# Shaping a minibinder for an Entamoeba nucleoplasmin-like protein

The target is a nucleoplasmin-like domain-containing protein from Entamoeba, possibly just one domain of it. Its binding site spans strands, loops and a helical stretch, mixing hydrophobic patches with charged residues.

Target sequence: MKIVSFNLNNKKPLKITTVHSQYILRTISYSGDDSIVVFIVPEGKKPMRICRMNGSGSSEYLLPIDKNVSFMLKGKGTVTLTFTEHLLVSNDDTVSYMCDVITESDREKML

Starting binder, with 67 residues and two helices: MSKKEKEKKFKLKLFKIVAKKLSKEFKKTLDKIIKENDNEESFDKESKKWKVKQFKRFLKNLKKQVQ

Structures and outcomes here all come from computational prediction, with no assay behind them. Residues written like M98 belong to the target, while "position" always refers to the binder. Each candidate is built on and compared with the baseline, the best design so far.

## Candidate 1

What follows from L to K at positions 14 and 22, E to N at 36 and R to K at 57? The leucines cover M98, V101, I102 and M110, while glutamate pairs with R52 and arginine with D66.

The calculation strongly disfavors this candidate and cannot place it reliably. Putting charges against a hydrophobic patch is a likely cause, perhaps compounded by removing the partner of R52.

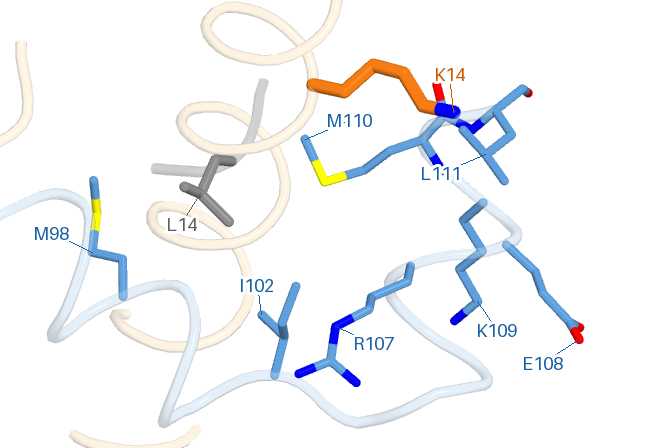
L to K at position 14, overlaid on the baseline pose, with the old side chain gray, the new orange and target residues, including M98, I102 and M110, blue. Here and below, any dashes link polar atoms that lie close in one sampled model; the text follows the consensus of the predictions, so the two can differ.

## Candidate 2

How do I to V at position 33 and W to Y at 50 fare? Isoleucine touches I50, and tryptophan rests against I40, P42, K45 and V69.

This is expected to be a stronger binder and becomes the baseline. Valine makes no lasting contact, while tyrosine meets I40, P42, M48 and L63. The smaller side chains may let the helices settle differently, but neither can be credited alone.

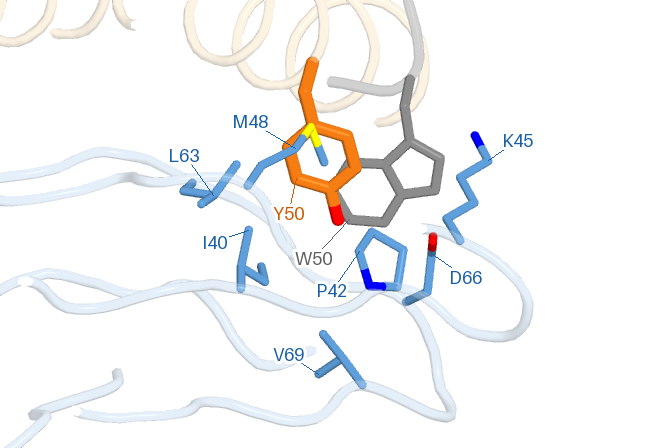
W to Y at position 50, near I40, P42 and M48.

## Candidate 3

What about D to K at position 38, K to R at 49, Y to W at 50 and V to I at 66? The first two hardly engage the target, tyrosine occupies the P42 patch, and valine touches T94 and M98.

The calculation has no preference, so the baseline stays. Tryptophan and isoleucine keep their predecessors' packing partners, which probably explains the tie.

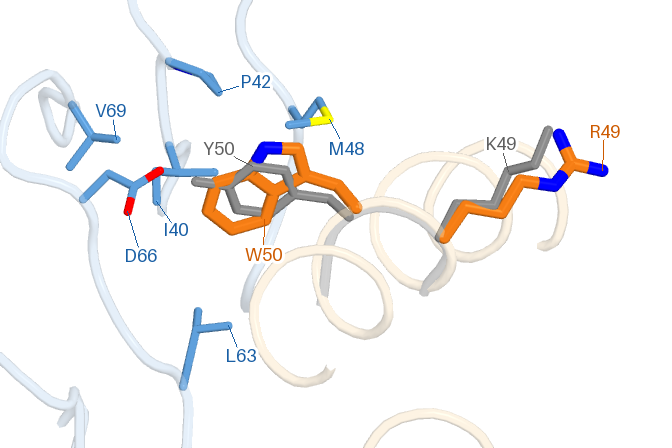
Y to W at position 50 and K to R at 49, with P42, M48 and L63.

## Candidate 4

What comes of F to H at position 43, S to A at 47, Y to W at 50 and V to A at 66? Phenylalanine leans on R49, serine hydrogen-bonds to that residue's backbone, and tyrosine and valine sit as before.

A weaker binder is expected. Tryptophan holds the patch, but both R49 contacts and the packing at position 66 disappear, plausibly loosening the interface.

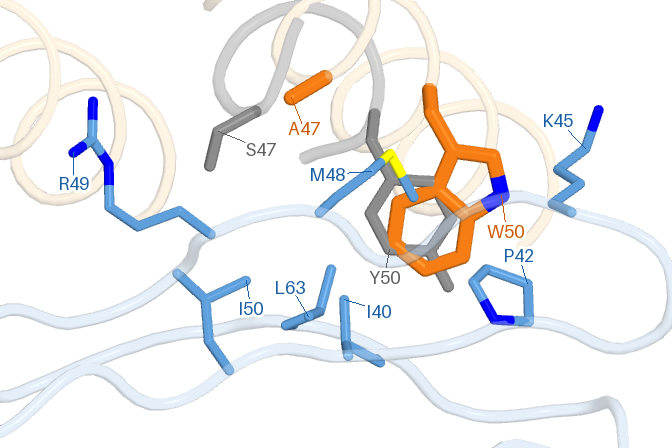
Y to W at position 50 and S to A at 47, near P42, M48 and R49.

## Candidate 5

Do K to R at position 51 and Q to M at 65 matter? Lysine grazes I50, Y61 and L63, and glutamine hydrogen-bonds to the backbone of L88 and V89.

Predicted binding is about the same, and neither is kept. Arginine rests on Y61 and L63, and methionine on V89, S90 and T94, so added packing may offset the lost hydrogen bonds.

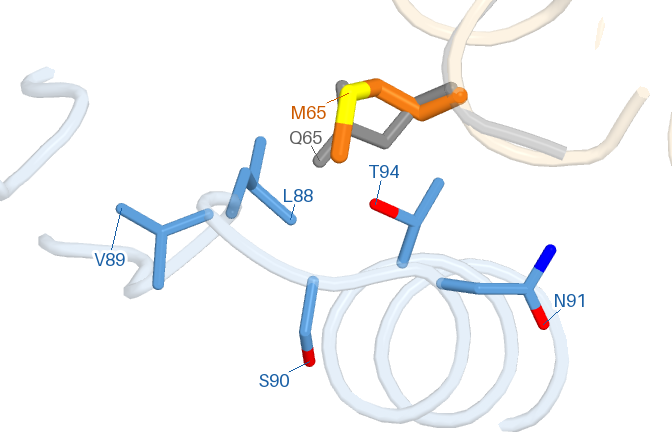
Q to M at position 65, beside V89, S90 and T94.

## Candidate 6

Where do F to M at position 26, K to Q at 53, Q to A at 54 and Q to Y at 65 lead? Phenylalanine touches L62, lysine lies near the like-charged K45, and the glutamines hydrogen-bond to P64, D66, L88 and V89.

The result is expected to be a much weaker binder. Methionine still reaches L62, but alanine only skims the surface and tyrosine touches just T94. Losing both glutamines' hydrogen bonds probably outweighs any relief from repulsion.

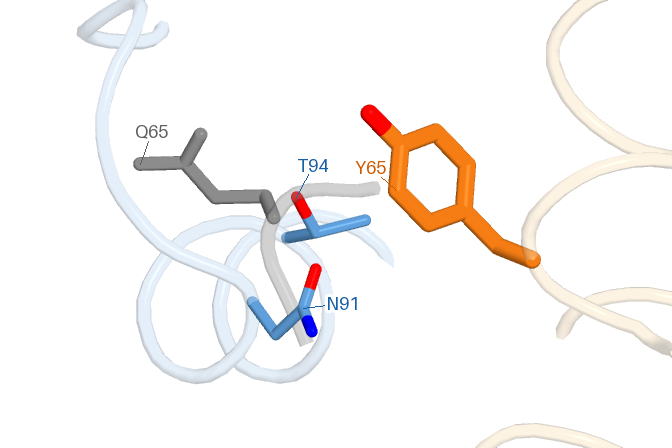
Q to Y at position 65, near N91 and T94, with the old binder overlaid on the new pose.

## Candidate 7

How does the target receive K to Y at position 13, E to F at 25, N to Q at 37 and Y to I at 50? Lysine bonds to the backbone of K109 and M110, glutamate pairs with R26, asparagine brushes R52, and tyrosine covers the P42 patch.

This set is heavily disfavored by the calculation. The binder shifts, and although phenylalanine finds Y61, L62 and E108, positions 13 and 50 disengage, suggesting that two anchors are lost.

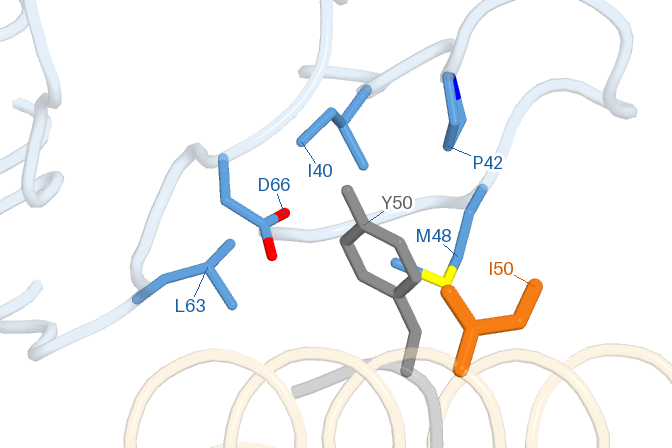
Y to I at position 50, with I40, P42 and M48.

## Candidate 8

What happens with F to S at position 10, K to S at 11, S to Y at 47 and R to S at 57? The originals contact M110, N91 and V95, the R49 backbone, and D66, respectively.

A far weaker binder is predicted, with no dependable placement. Serine is probably too short to replace the three long side chains, and tyrosine may crowd its site.

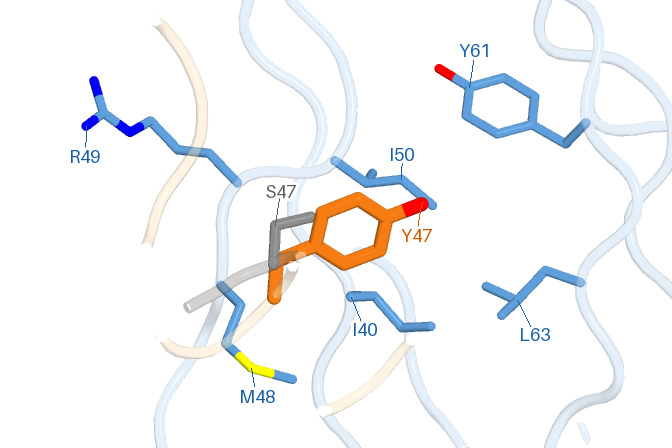
S to Y at position 47, near M48, R49 and I50.

## Candidate 9

And F to Y at position 15, Y to W at 50, F to H at 58 and V to I at 66? Positions 15 and 66 touch M98, position 50 covers P42, and position 58 nestles among Q22, I24, P64, L88 and Y97.

The calculation rates it level with the baseline, which stays. The M98 and P42 contacts persist, and histidine hydrogen-bonds to Q22 and Y97, perhaps compensating for its reduced packing.

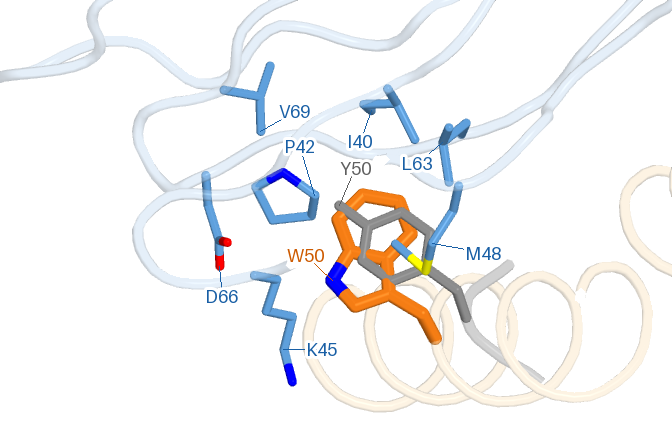
Y to W at position 50, among P42, K45 and V69.

## Candidate 10

What do K to M at position 11, Q to G at 54, R to Q at 57 and V to N at 66 bring? Lysine hydrogen-bonds to N91, glutamine and arginine both hold D66, and valine meets T94 and M98.

They are strongly disfavored, and no trustworthy arrangement emerges. Removing both partners of D66 could contribute, as could glycine's tendency to destabilize helices.

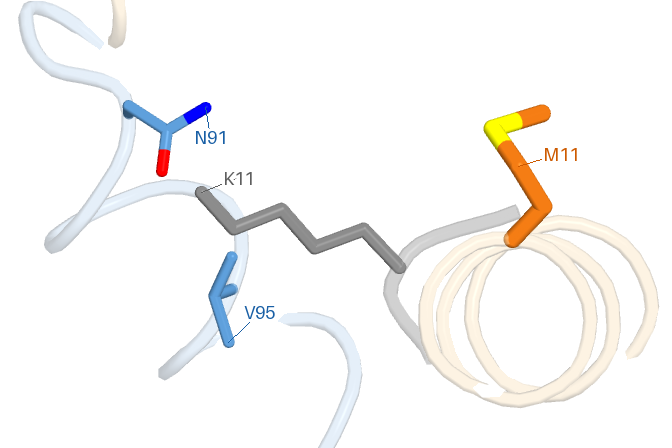
K to M at position 11, overlaid on the baseline pose beside N91 and V95.

## Candidate 11

How about K to R at position 11, S to D at 42, K to L at 51 and L to M at 62? Position 11 touches N91 and V95, serine is unengaged, position 51 grazes the strands, and leucine rests on Y97.

The calculation favors this candidate, and all four substitutions carry forward. Arginine keeps V95, aspartate forms a salt bridge with K46, leucine meets M48, and methionine spans T94, Y97 and M98. Charge pairing and broader hydrophobic contact may both help.

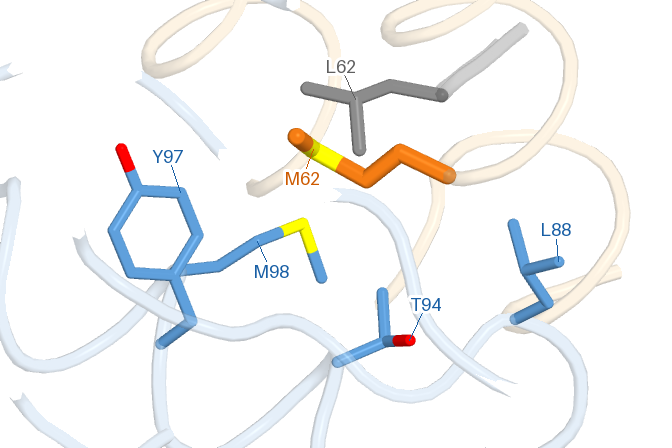
L to M at position 62, beside T94, Y97 and M98.

## Candidate 12

What results from K to I at position 13, I to H at 17, F to H at 26 and Q to M at 54? The first two touch M110, phenylalanine skims L62 through P64, and glutamine meets P64 and D66.

This is expected to be a weaker binder. Position 17 trades D106 for I102, and methionine loses P64. Polar histidine may suit the M110 patch less well than isoleucine.

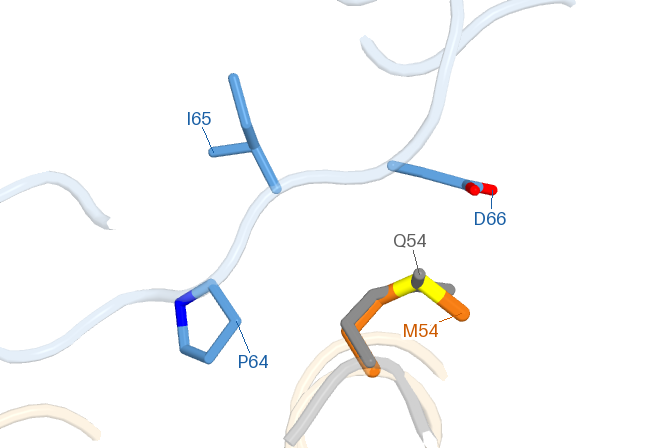
Q to M at position 54, near P64 and D66.

## Candidate 13

What is the effect of F to L at position 10, F to S at 26, E to D at 40 and L to V at 51? These respectively touch M110, skim L62, pair with R49 and contact M48.

The calculation disfavors the combination. Leucine retains M110, serine still skims L62, and valine moves to L63. Aspartate loses the salt bridge, probably for lack of reach.

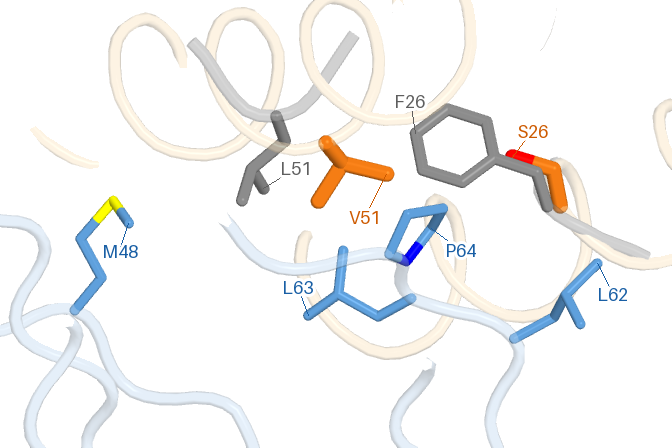
L to V at position 51 and F to S at 26, with M48, L62 and L63.

## Candidate 14

Where do Y to W at position 50, F to H at 58, M to L at 62 and V to I at 66 leave us? The rings occupy the P42 and I24 patches, while methionine and valine share T94 and M98.

Expected binding hardly moves, and the baseline stands. Histidine bonds to Q22 and Y97, leucine trades M98 for L88, and all four positions stay engaged, which may explain the draw.

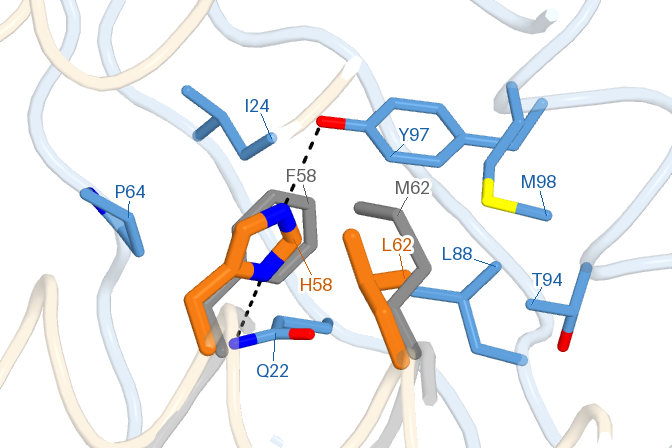
F to H at position 58 and M to L at 62, near Q22, L88 and Y97.

## Candidate 15

What of K to M at position 13, F to W at 26, T to V at 29 and V to M at 33? Lysine touches M110, phenylalanine skims L62, threonine hydrogen-bonds to the L62 backbone, and valine meets I50.

A much weaker binder is expected. Position 13 slips from M110, while the other three pack along the strands. Valine lacks threonine's hydroxyl, so the missing hydrogen bond is one suspect, and crowding by its larger neighbors another.

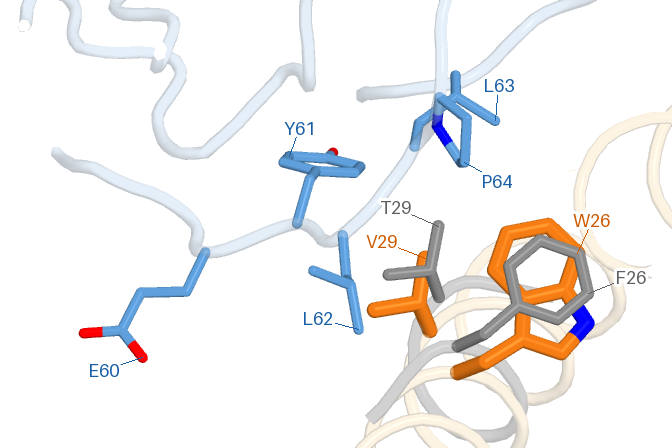
T to V at position 29 and F to W at 26, along Y61, L62 and L63.

## Candidate 16

How do S to M at position 23, D to K at 38, Q to N at 54 and V to A at 66 compare? The first two lack stable contacts, glutamine touches P64 and D66, and valine T94 and M98.

This candidate is favored by the calculation and becomes the baseline. Positions 23 and 38 stay unengaged, asparagine keeps only P64, and alanine only M98. Although position 61 gains L88, the contacts do not readily explain the improvement.

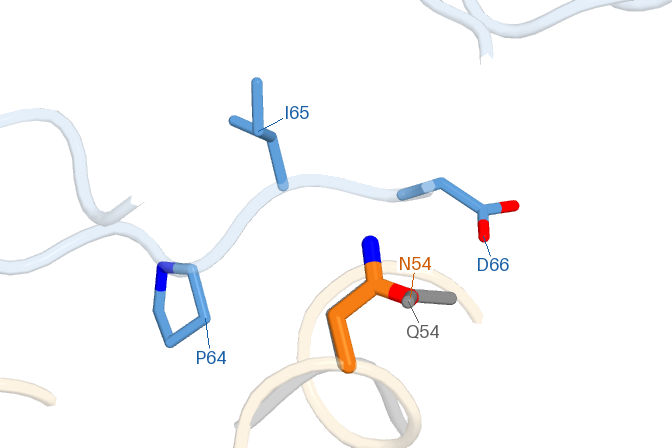
Q to N at position 54, beside P64 and D66.

## Candidate 17

What do Y to W at position 50 and F to H at 58 do by themselves? Tyrosine now hydrogen-bonds to D66 besides covering P42, K45 and M48, and phenylalanine touches Q22, I24, P64, H86 and Y97.

The pair is disfavored. Tryptophan exchanges M48 and D66 for I40 and V69, while histidine bonds to Q22 and Y97 but loses H86. Since both appear in two earlier ties, their cost probably depends on the surrounding sequence.

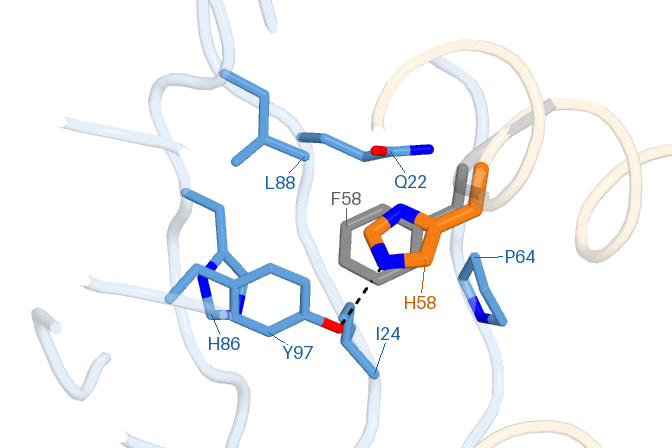
F to H at position 58, among Q22, I24 and Y97.

## What the target asks of a binder

Candidate 16, which inherits the substitutions of candidates 2 and 11, is best overall and is expected to be a much stronger binder than the start.

Final sequence: MSKKEKEKKFRLKLFKIVAKKLMKEFKKTLDKVIKENKNEEDFDKESKKYLVKNFKRFLKNMKKQAQ

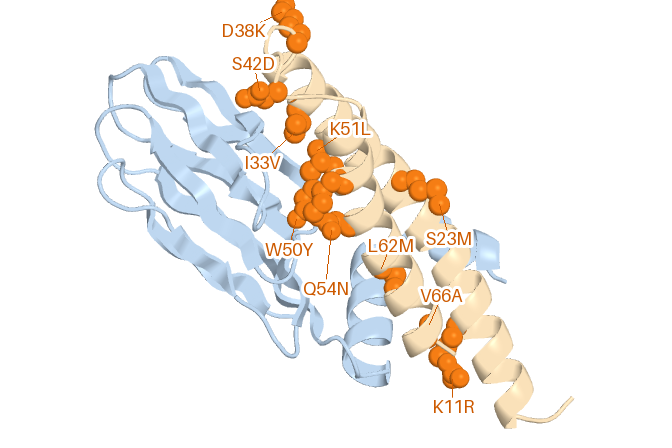
The final complex, with the target pale blue, the binder pale orange and side chains changed from the start as orange spheres.

The predictions favor hydrophobic side chains at positions 10, 14, 15, 17, 18 and 62 against the target's helical stretch, and aromatic rings at 50 and 58, preferably tyrosine and phenylalanine. They also favor threonine at position 29 and glutamine at 65 for bonding to the target's backbone. Complementary charges complete the modelled interface: acids at positions 36, 40 and 42 face R52, R49 and K46, and bases at 21 and 57 face D106 and D66.

Because the substitutions come in groups, each individual lesson is an inference. Still, the predictions argue against placing charge on the hydrophobic patches, shortening side chains that form salt bridges, and giving up several hydrogen bonds at once.